A phenylalanine on a beta strand sat at the center of this site, on a ubiquitin-like domain-containing protein from Panagrolaimus. A 75-residue minibinder paired its own strand with that one and laid a helix over the ring. All structures and binding changes here were computational predictions, not observations.

Target sequence: MTGDRPMAIGREAADLVFLEVHRYKNRFFVSVHKDSTVSDVKNMLNSVIDAEGKRMELFRQYGSHEKHSKLNDKSALTTCGFQPDNATPDRPAVVVLTFNDEDPLHVINKHRP

Starting binder: PSAAEILEMFKRKAVEAAREAAAEGENLTIIVRRPDPDTIKLKREWEELKRSGEVPPNAKFIIINPDDEEEADDN

Backbone model:
């Protein structure tokens, strides 16, 4: 009976979801467990980005670039629709990062002249 | 796919994305939670690729340590 291990961190790569987070000319490839919350992802991003008290919001971008859905802080990524089979390492799910009520369509446009 | 295959696909995608970002004057940062052995190996390989010139030198790979994020009571 000892051949069936409990879930281990290294074995959980199959339970990871992969996100590509966009903000202007910055891209963040994030690897996170599917049961993590949106708040957990925000905390990871805040540790890399100095937000200086600005309010971060994350939006899931669907296949069309005009379709975005704001992610709730307390939701698990699976509840937001991210799964290992649709947010894969070679095709990460696209997320847009905004501060202070910015329009996600503006932020994903890379803001180039 | 095995865990090793998943991480290899991620590495290949990240390398491609880093090269594309550099060509466009953009920045790529990889953020992975957990300093497990597979993630540490991937970061080492990333740094080797930067040294060889296959990955732009400004493309960051950041492993977020749980101790750096919060005290353990937030697990």
């Amino acid at each position: 009976m000892t051949g069936d291990r409990p879930m281990a961190i290294g074995r959980e790569a199959a339970d990871l979801v992969f996100l590509e987070v966009h903000r202007y000319k910055n891209r963040f490839f994030v690897s996170v467990h599917k049961d993590s919350t949106v708040s957990d992802v925000k905390n990871m991003l805040n540790s890399v980005i100095d937000a200086e008290g600005k309010r971060m919001e994350l939006f899931r971008q669907y296949g069309s670039h005009e379709k975005h859905s704001k992610l709730n802080d307390k939701s698990a990524l699976t509840t937001c629709g991210f799964q290992p089979d649709n947010a894969t390492p070679d095709r990460p799910a696209v997320v847009v990062l905004t501060f202070n009520d910015e329009d996600p369509l503006h932020v994903i446009n890379k803001h180039r002249p | 796919p095995s865990a090793a295959e998943i991480l290899e696909m991620f590495k290949r995608k990240a390398v491609e994305a880093a090269r594309e970002a550099a060509a466009e004057g953009e920045n790529l940062t990889i953020i992975v939670r957990r300093p497990d052995p597979d993630t540490i190996k991937l970061k080492r390989e990333w740094e080797e690729l930067k040294r060889s010139g296959e990955v732009p030198p400004n493309a960051k790979f950041i492993i977020i340590n749980p101790d750096d994020e919060e005290e353990a009571d937030d697990n």

That central residue was the target's Phe29, which together with Phe18 and Pro89 received the binder's first helix. The binder's strand ran along target Lys25 to Ser31, beside a helix bearing Met44 and Val48. Each trial edited the parent sequence, meaning the best binder so far.

In the first trial, the variant with glycine 25 to leucine, leucine 28 to methionine and isoleucine 31 to valine was predicted to lose much of its affinity. Leu25 reached target Lys25 and Arg27, and Met28 still touched target Phe29, but the shorter Val31 lost target Phe28. The binder's Glu26 also lost its salt bridge to Arg27, so blame could not be assigned to one edit.

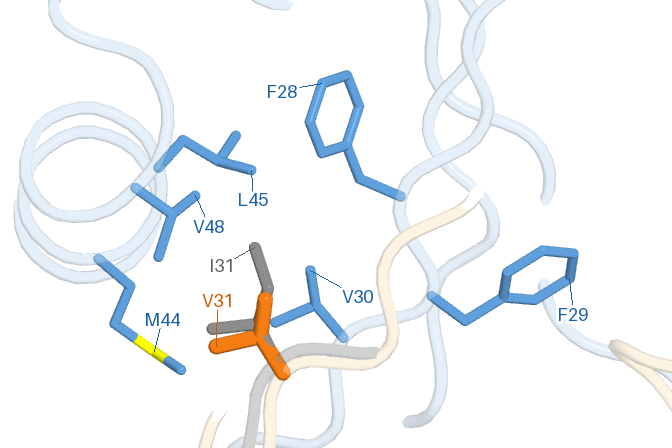
Isoleucine 31 to valine near target Phe28, Met44 and Val48, with the old side chain gray, the new one orange and target residues blue. Throughout, dashed lines are the polar contacts of just the one model drawn; the text goes by what most predictions agree on, which may be fewer bonds.

For glutamate 24 to alanine, asparagine 27 to aspartate and threonine 29 to isoleucine, the prediction was reduced affinity. Ala24 gave up a faint contact with target Arg112. Asp27 kept the backbone pairing but dropped a hydrogen bond to target Asn26. Ile29 added packing on target Val48, apparently without compensating.

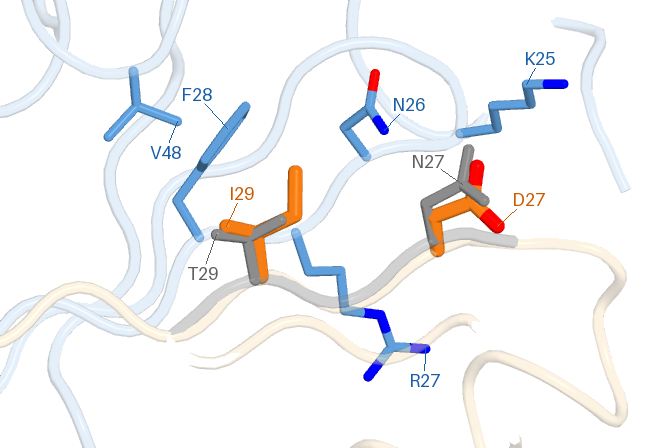
Threonine 29 to isoleucine and asparagine 27 to aspartate, with target Asn26, Phe28 and Val48.

With glutamate 20 to arginine and arginine 34 to glutamate, binding was likely to be comparable. Helix residue Arg20 came near the like charge of target Arg112, while loop residue Glu34 only grazed target Arg11. Both sat at the rim, where water may soften a charge reversal.

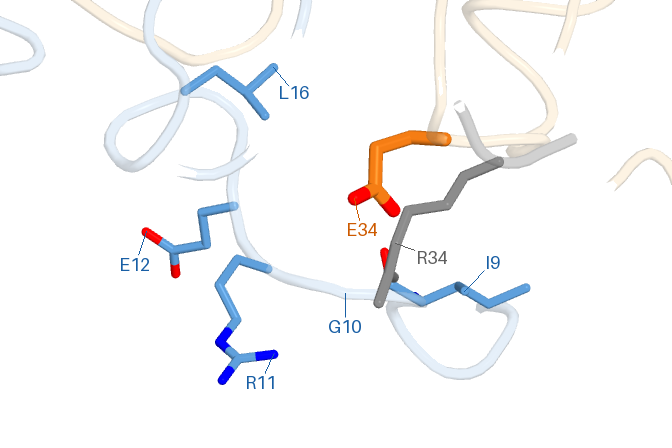
Arginine 34 to glutamate near target Arg11 and Glu12.

There was reason to expect that isoleucine 6 to alanine and aspartate 36 to leucine would leave binding about the same. The smaller Ala6 lost target Ala14 but kept Ala13 and Phe18, while Leu36 brought a loop onto target Leu16. One nonpolar contact may have offset the other.

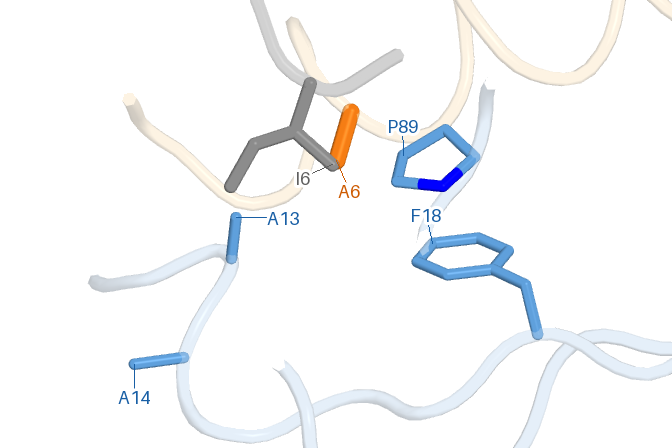
Isoleucine 6 to alanine beside target Ala13, Ala14 and Phe18.

Against the parent sequence, valine 32 to proline, aspartate 36 to tryptophan and glutamate 69 to leucine likely lost heavily, with no reliable placement on the target. Val32 had rested on target Ser31, whereas the other two positions had little or no contact. Proline lacks a backbone NH and suits strands poorly, making it a plausible suspect.

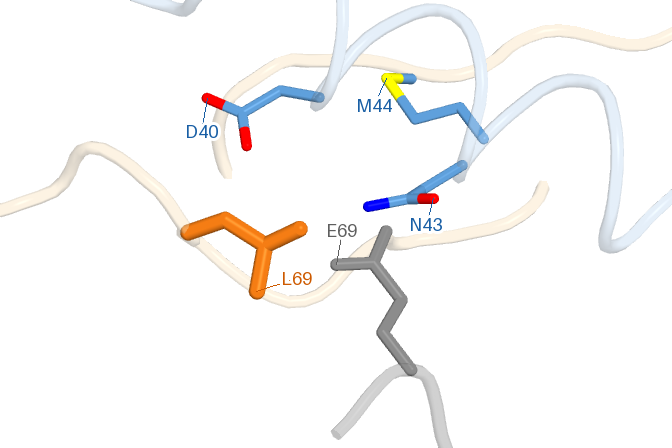
Glutamate 69 to leucine, overlaid on the parent's pose, with target Asp40, Asn43 and Met44.

The variant with phenylalanine 10 to asparagine, glutamate 20 to methionine and aspartate 36 to glutamate was predicted to lose affinity sharply, and its position was again uncertain. The binder's Phe10 had nestled among target Phe18, Phe29 and Pro89, while the other two residues were peripheral. A small polar amide probably suited that hydrophobic patch badly.

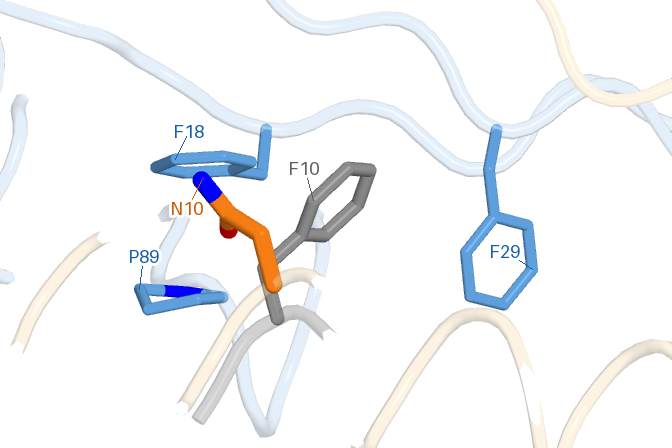
Phenylalanine 10 to asparagine, overlaid on the parent's pose, with target Phe18, Phe29 and Pro89.

Glutamate 24 to phenylalanine, asparagine 27 to histidine and isoleucine 31 to phenylalanine were modelled as affinity-reducing. Phe24 settled against target Arg112 and Pro113, and Phe31 added target Leu45, while His27 lost the bond to target Asn26. The mostly richer contacts did not explain the result, though a rigid ring at 31 may have fitted awkwardly.

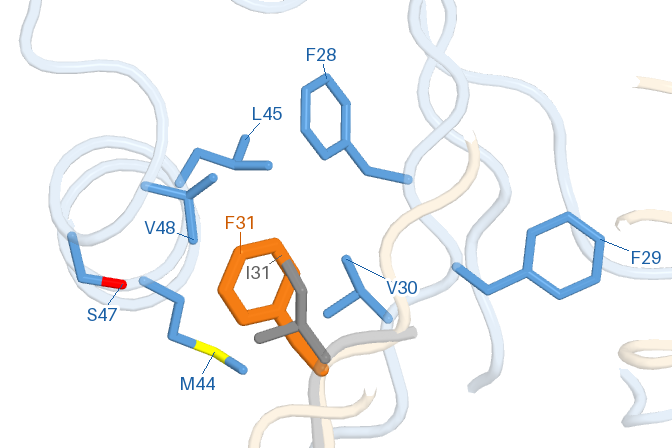
Isoleucine 31 to phenylalanine among target Phe28, Met44, Leu45 and Val48.

If asparagine 27 to serine and arginine 34 to isoleucine were made, binding was likely to be far poorer. Ser27 preserved both the backbone pairing and the bond to target Asn26, and Ile34 only brushed target Ile9. The contacts offered no explanation for so large a drop.

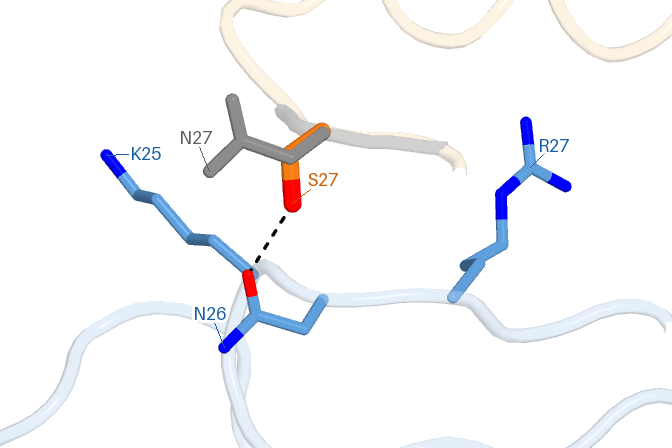
Asparagine 27 to serine beside target Lys25, Asn26 and Arg27.

Alanine 3 to methionine, isoleucine 31 to leucine and isoleucine 64 to lysine were expected to make binding neither stronger nor weaker. Met3 extended from the helix to target Ala13 and Leu16, and Leu31 traded target Phe28 for Leu45. Lys64 still lay on target Met44, but a charge beside that nonpolar residue may have cancelled gains elsewhere.

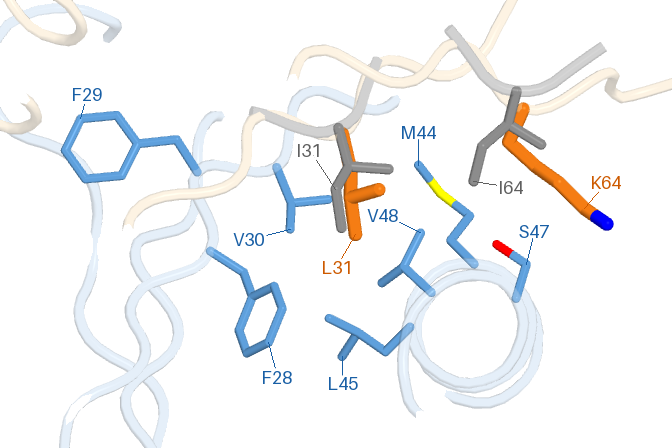
Isoleucine 31 to leucine and isoleucine 64 to lysine, with target Phe28, Met44, Leu45 and Val48.

Phenylalanine 10 to methionine, lysine 13 to valine and arginine 33 to glutamine likely tied with the parent sequence. Met10 lost target Pro89 but still covered Phe18 and Phe29, suggesting that a flexible hydrophobe could serve there. Val13 lost target Phe29. Gln33 kept the bond to target Ser36 and added hydrogen bonds to the backbone of target Ser31 and His33, perhaps balancing those losses.

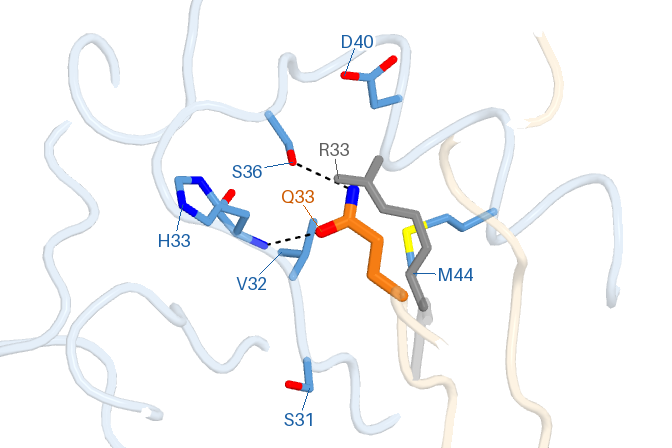
Arginine 33 to glutamine near target Ser31, His33 and Ser36.

The variant with alanine 3 to methionine and asparagine 27 to threonine was predicted to gain affinity. Met3 again reached target Ala13 and Leu16, and the binder's Ala14 now touched target Phe29. Thr27 kept the backbone pairing without bonding to target Asn26, so that bond appeared dispensable. Threonine's preference for strands may have helped. Both edits entered the parent sequence.

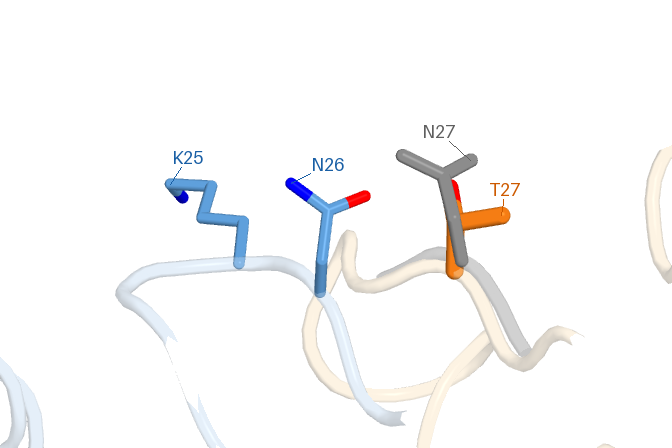
Asparagine 27 to threonine beside target Lys25 and Asn26.

For methionine 9 to arginine and leucine 28 to isoleucine, the forecast was lower affinity. Arg9 stayed on target Pro89 and formed a salt bridge with Asp90, but exposed ion pairs often contribute little. Ile28 kept its contacts with target Arg27 and Phe29, while binder Ala14 lost Phe29, perhaps reflecting a shift in helix packing.

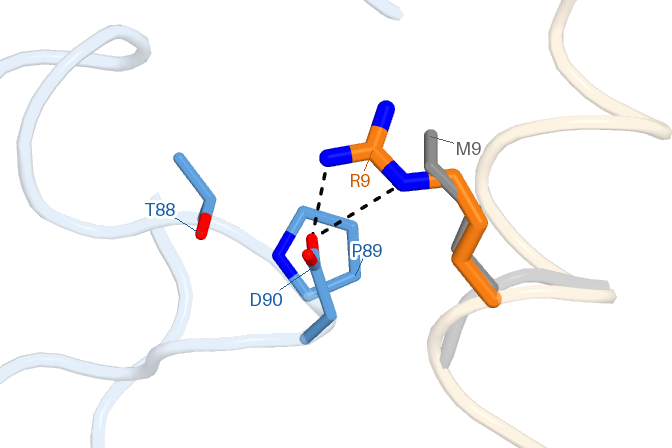
Methionine 9 to arginine near target Pro89 and Asp90.

With proline 1 to methionine and glutamate 26 to tyrosine, binding was likely to be poorer. Position 1 remained at the fringe of target Ala13. Tyr26 lay against target Lys25 and Arg27 but could not reproduce glutamate's salt bridges to Arg27 and Lys110, the likelier cost in this basic region.

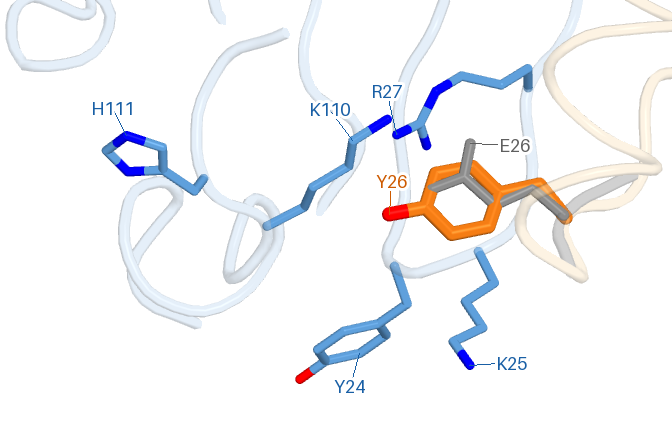
Glutamate 26 to tyrosine among target Lys25, Arg27 and Lys110.

There was reason to expect that proline 1 to tyrosine, methionine 9 to tryptophan and isoleucine 31 to threonine would weaken binding greatly, as no dependable arrangement emerged. Threonine put a hydroxyl where isoleucine had met target Phe28, Val30, Met44 and Val48, a probable mismatch. Tryptophan might also have crowded target Pro89.

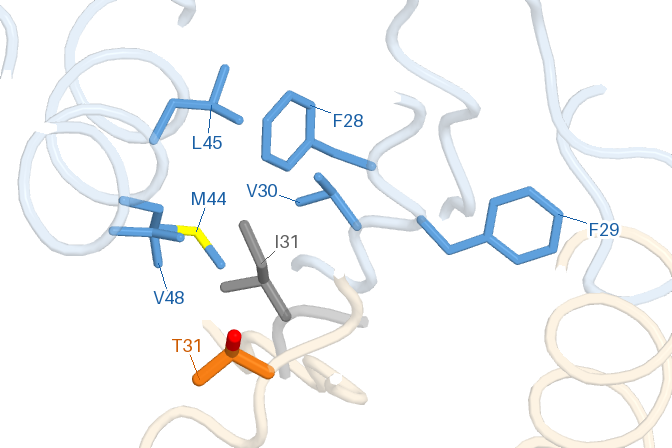
Isoleucine 31 to threonine, overlaid on the parent's pose, with target Val30, Met44 and Val48.

Against the parent sequence, alanine 14 to valine, isoleucine 31 to leucine and arginine 33 to glutamate likely won on binding. Val14 offered more nonpolar surface to target Phe29, and Leu31 again exchanged target Phe28 for Leu45. In this parent, Arg33 had only rested on target Met44. Glu33 kept that contact, touched target Val32, and bonded to target Ser36 and the backbone of Ser31 and His33, much as glutamine had. All three edits were carried forward, their individual shares unknown.

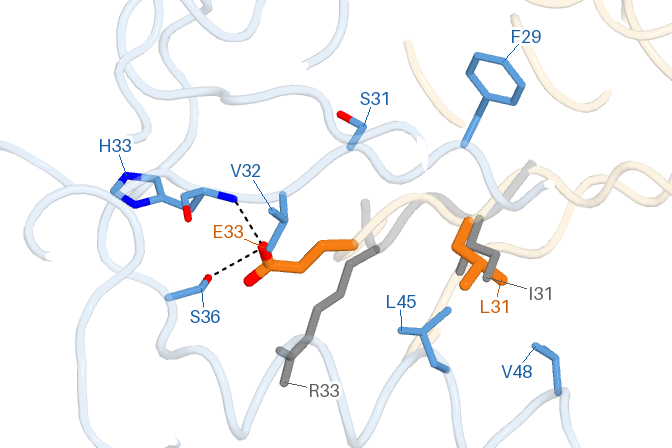
Isoleucine 31 to leucine and arginine 33 to glutamate, with target His33, Ser36, Leu45 and Val48.

The variant with methionine 9 to alanine and valine 32 to isoleucine was predicted to keep its affinity. Ala9 still touched target Pro89 and Ile32 still touched target Ser31, suggesting that neither contact depended closely on size. The parent sequence stayed unchanged.

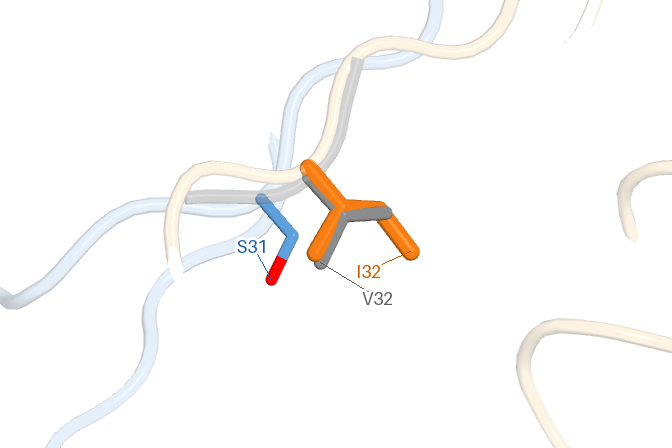
Valine 32 to isoleucine beside target Ser31.

The best design thus carried Met3, Val14, Thr27, Leu31 and Glu33, and was predicted to bind better than the starting binder, with a confidently modelled interface.

Final binder: PSMAEILEMFKRKVVEAAREAAAEGETLTILVERPDPDTIKLKREWEELKRSGEVPPNAKFIIINPDDEEEADDN

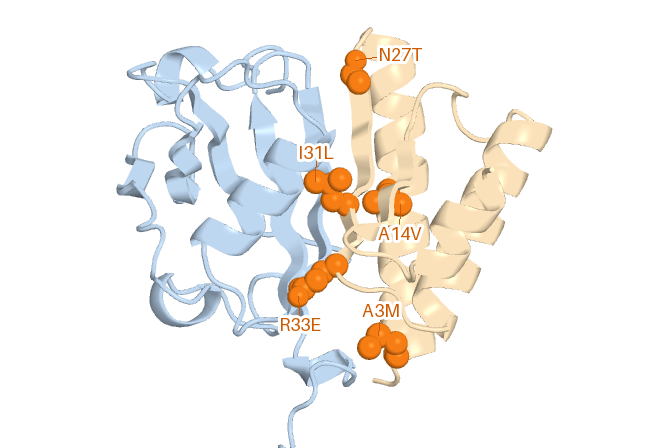
The final complex, with the target pale blue, the binder pale orange and the changed side chains as orange spheres.

The predictions favored a binder strand paired with target Lys25 to Ser31 through positions 27, 29, 31 and 33. The best version had threonine at 27, leucine at 31 facing target Val30, Met44, Leu45 and Val48, and glutamate at 33 accepting hydrogen bonds near target His33 and Ser36. On the helix, they favored a large hydrophobe at 10 and valine at 14 against target Phe29, with methionine at 3 reaching target Leu16. An acidic residue at 26 suited the basic patch around target Arg27.

Although every edit was tested alongside others, the predictions argued against small polar residues at 10 or 31, valine or a ring at 31, proline within the strand, and removing the charge at 26. Extra contacts or a new salt bridge did not reliably improve predicted binding.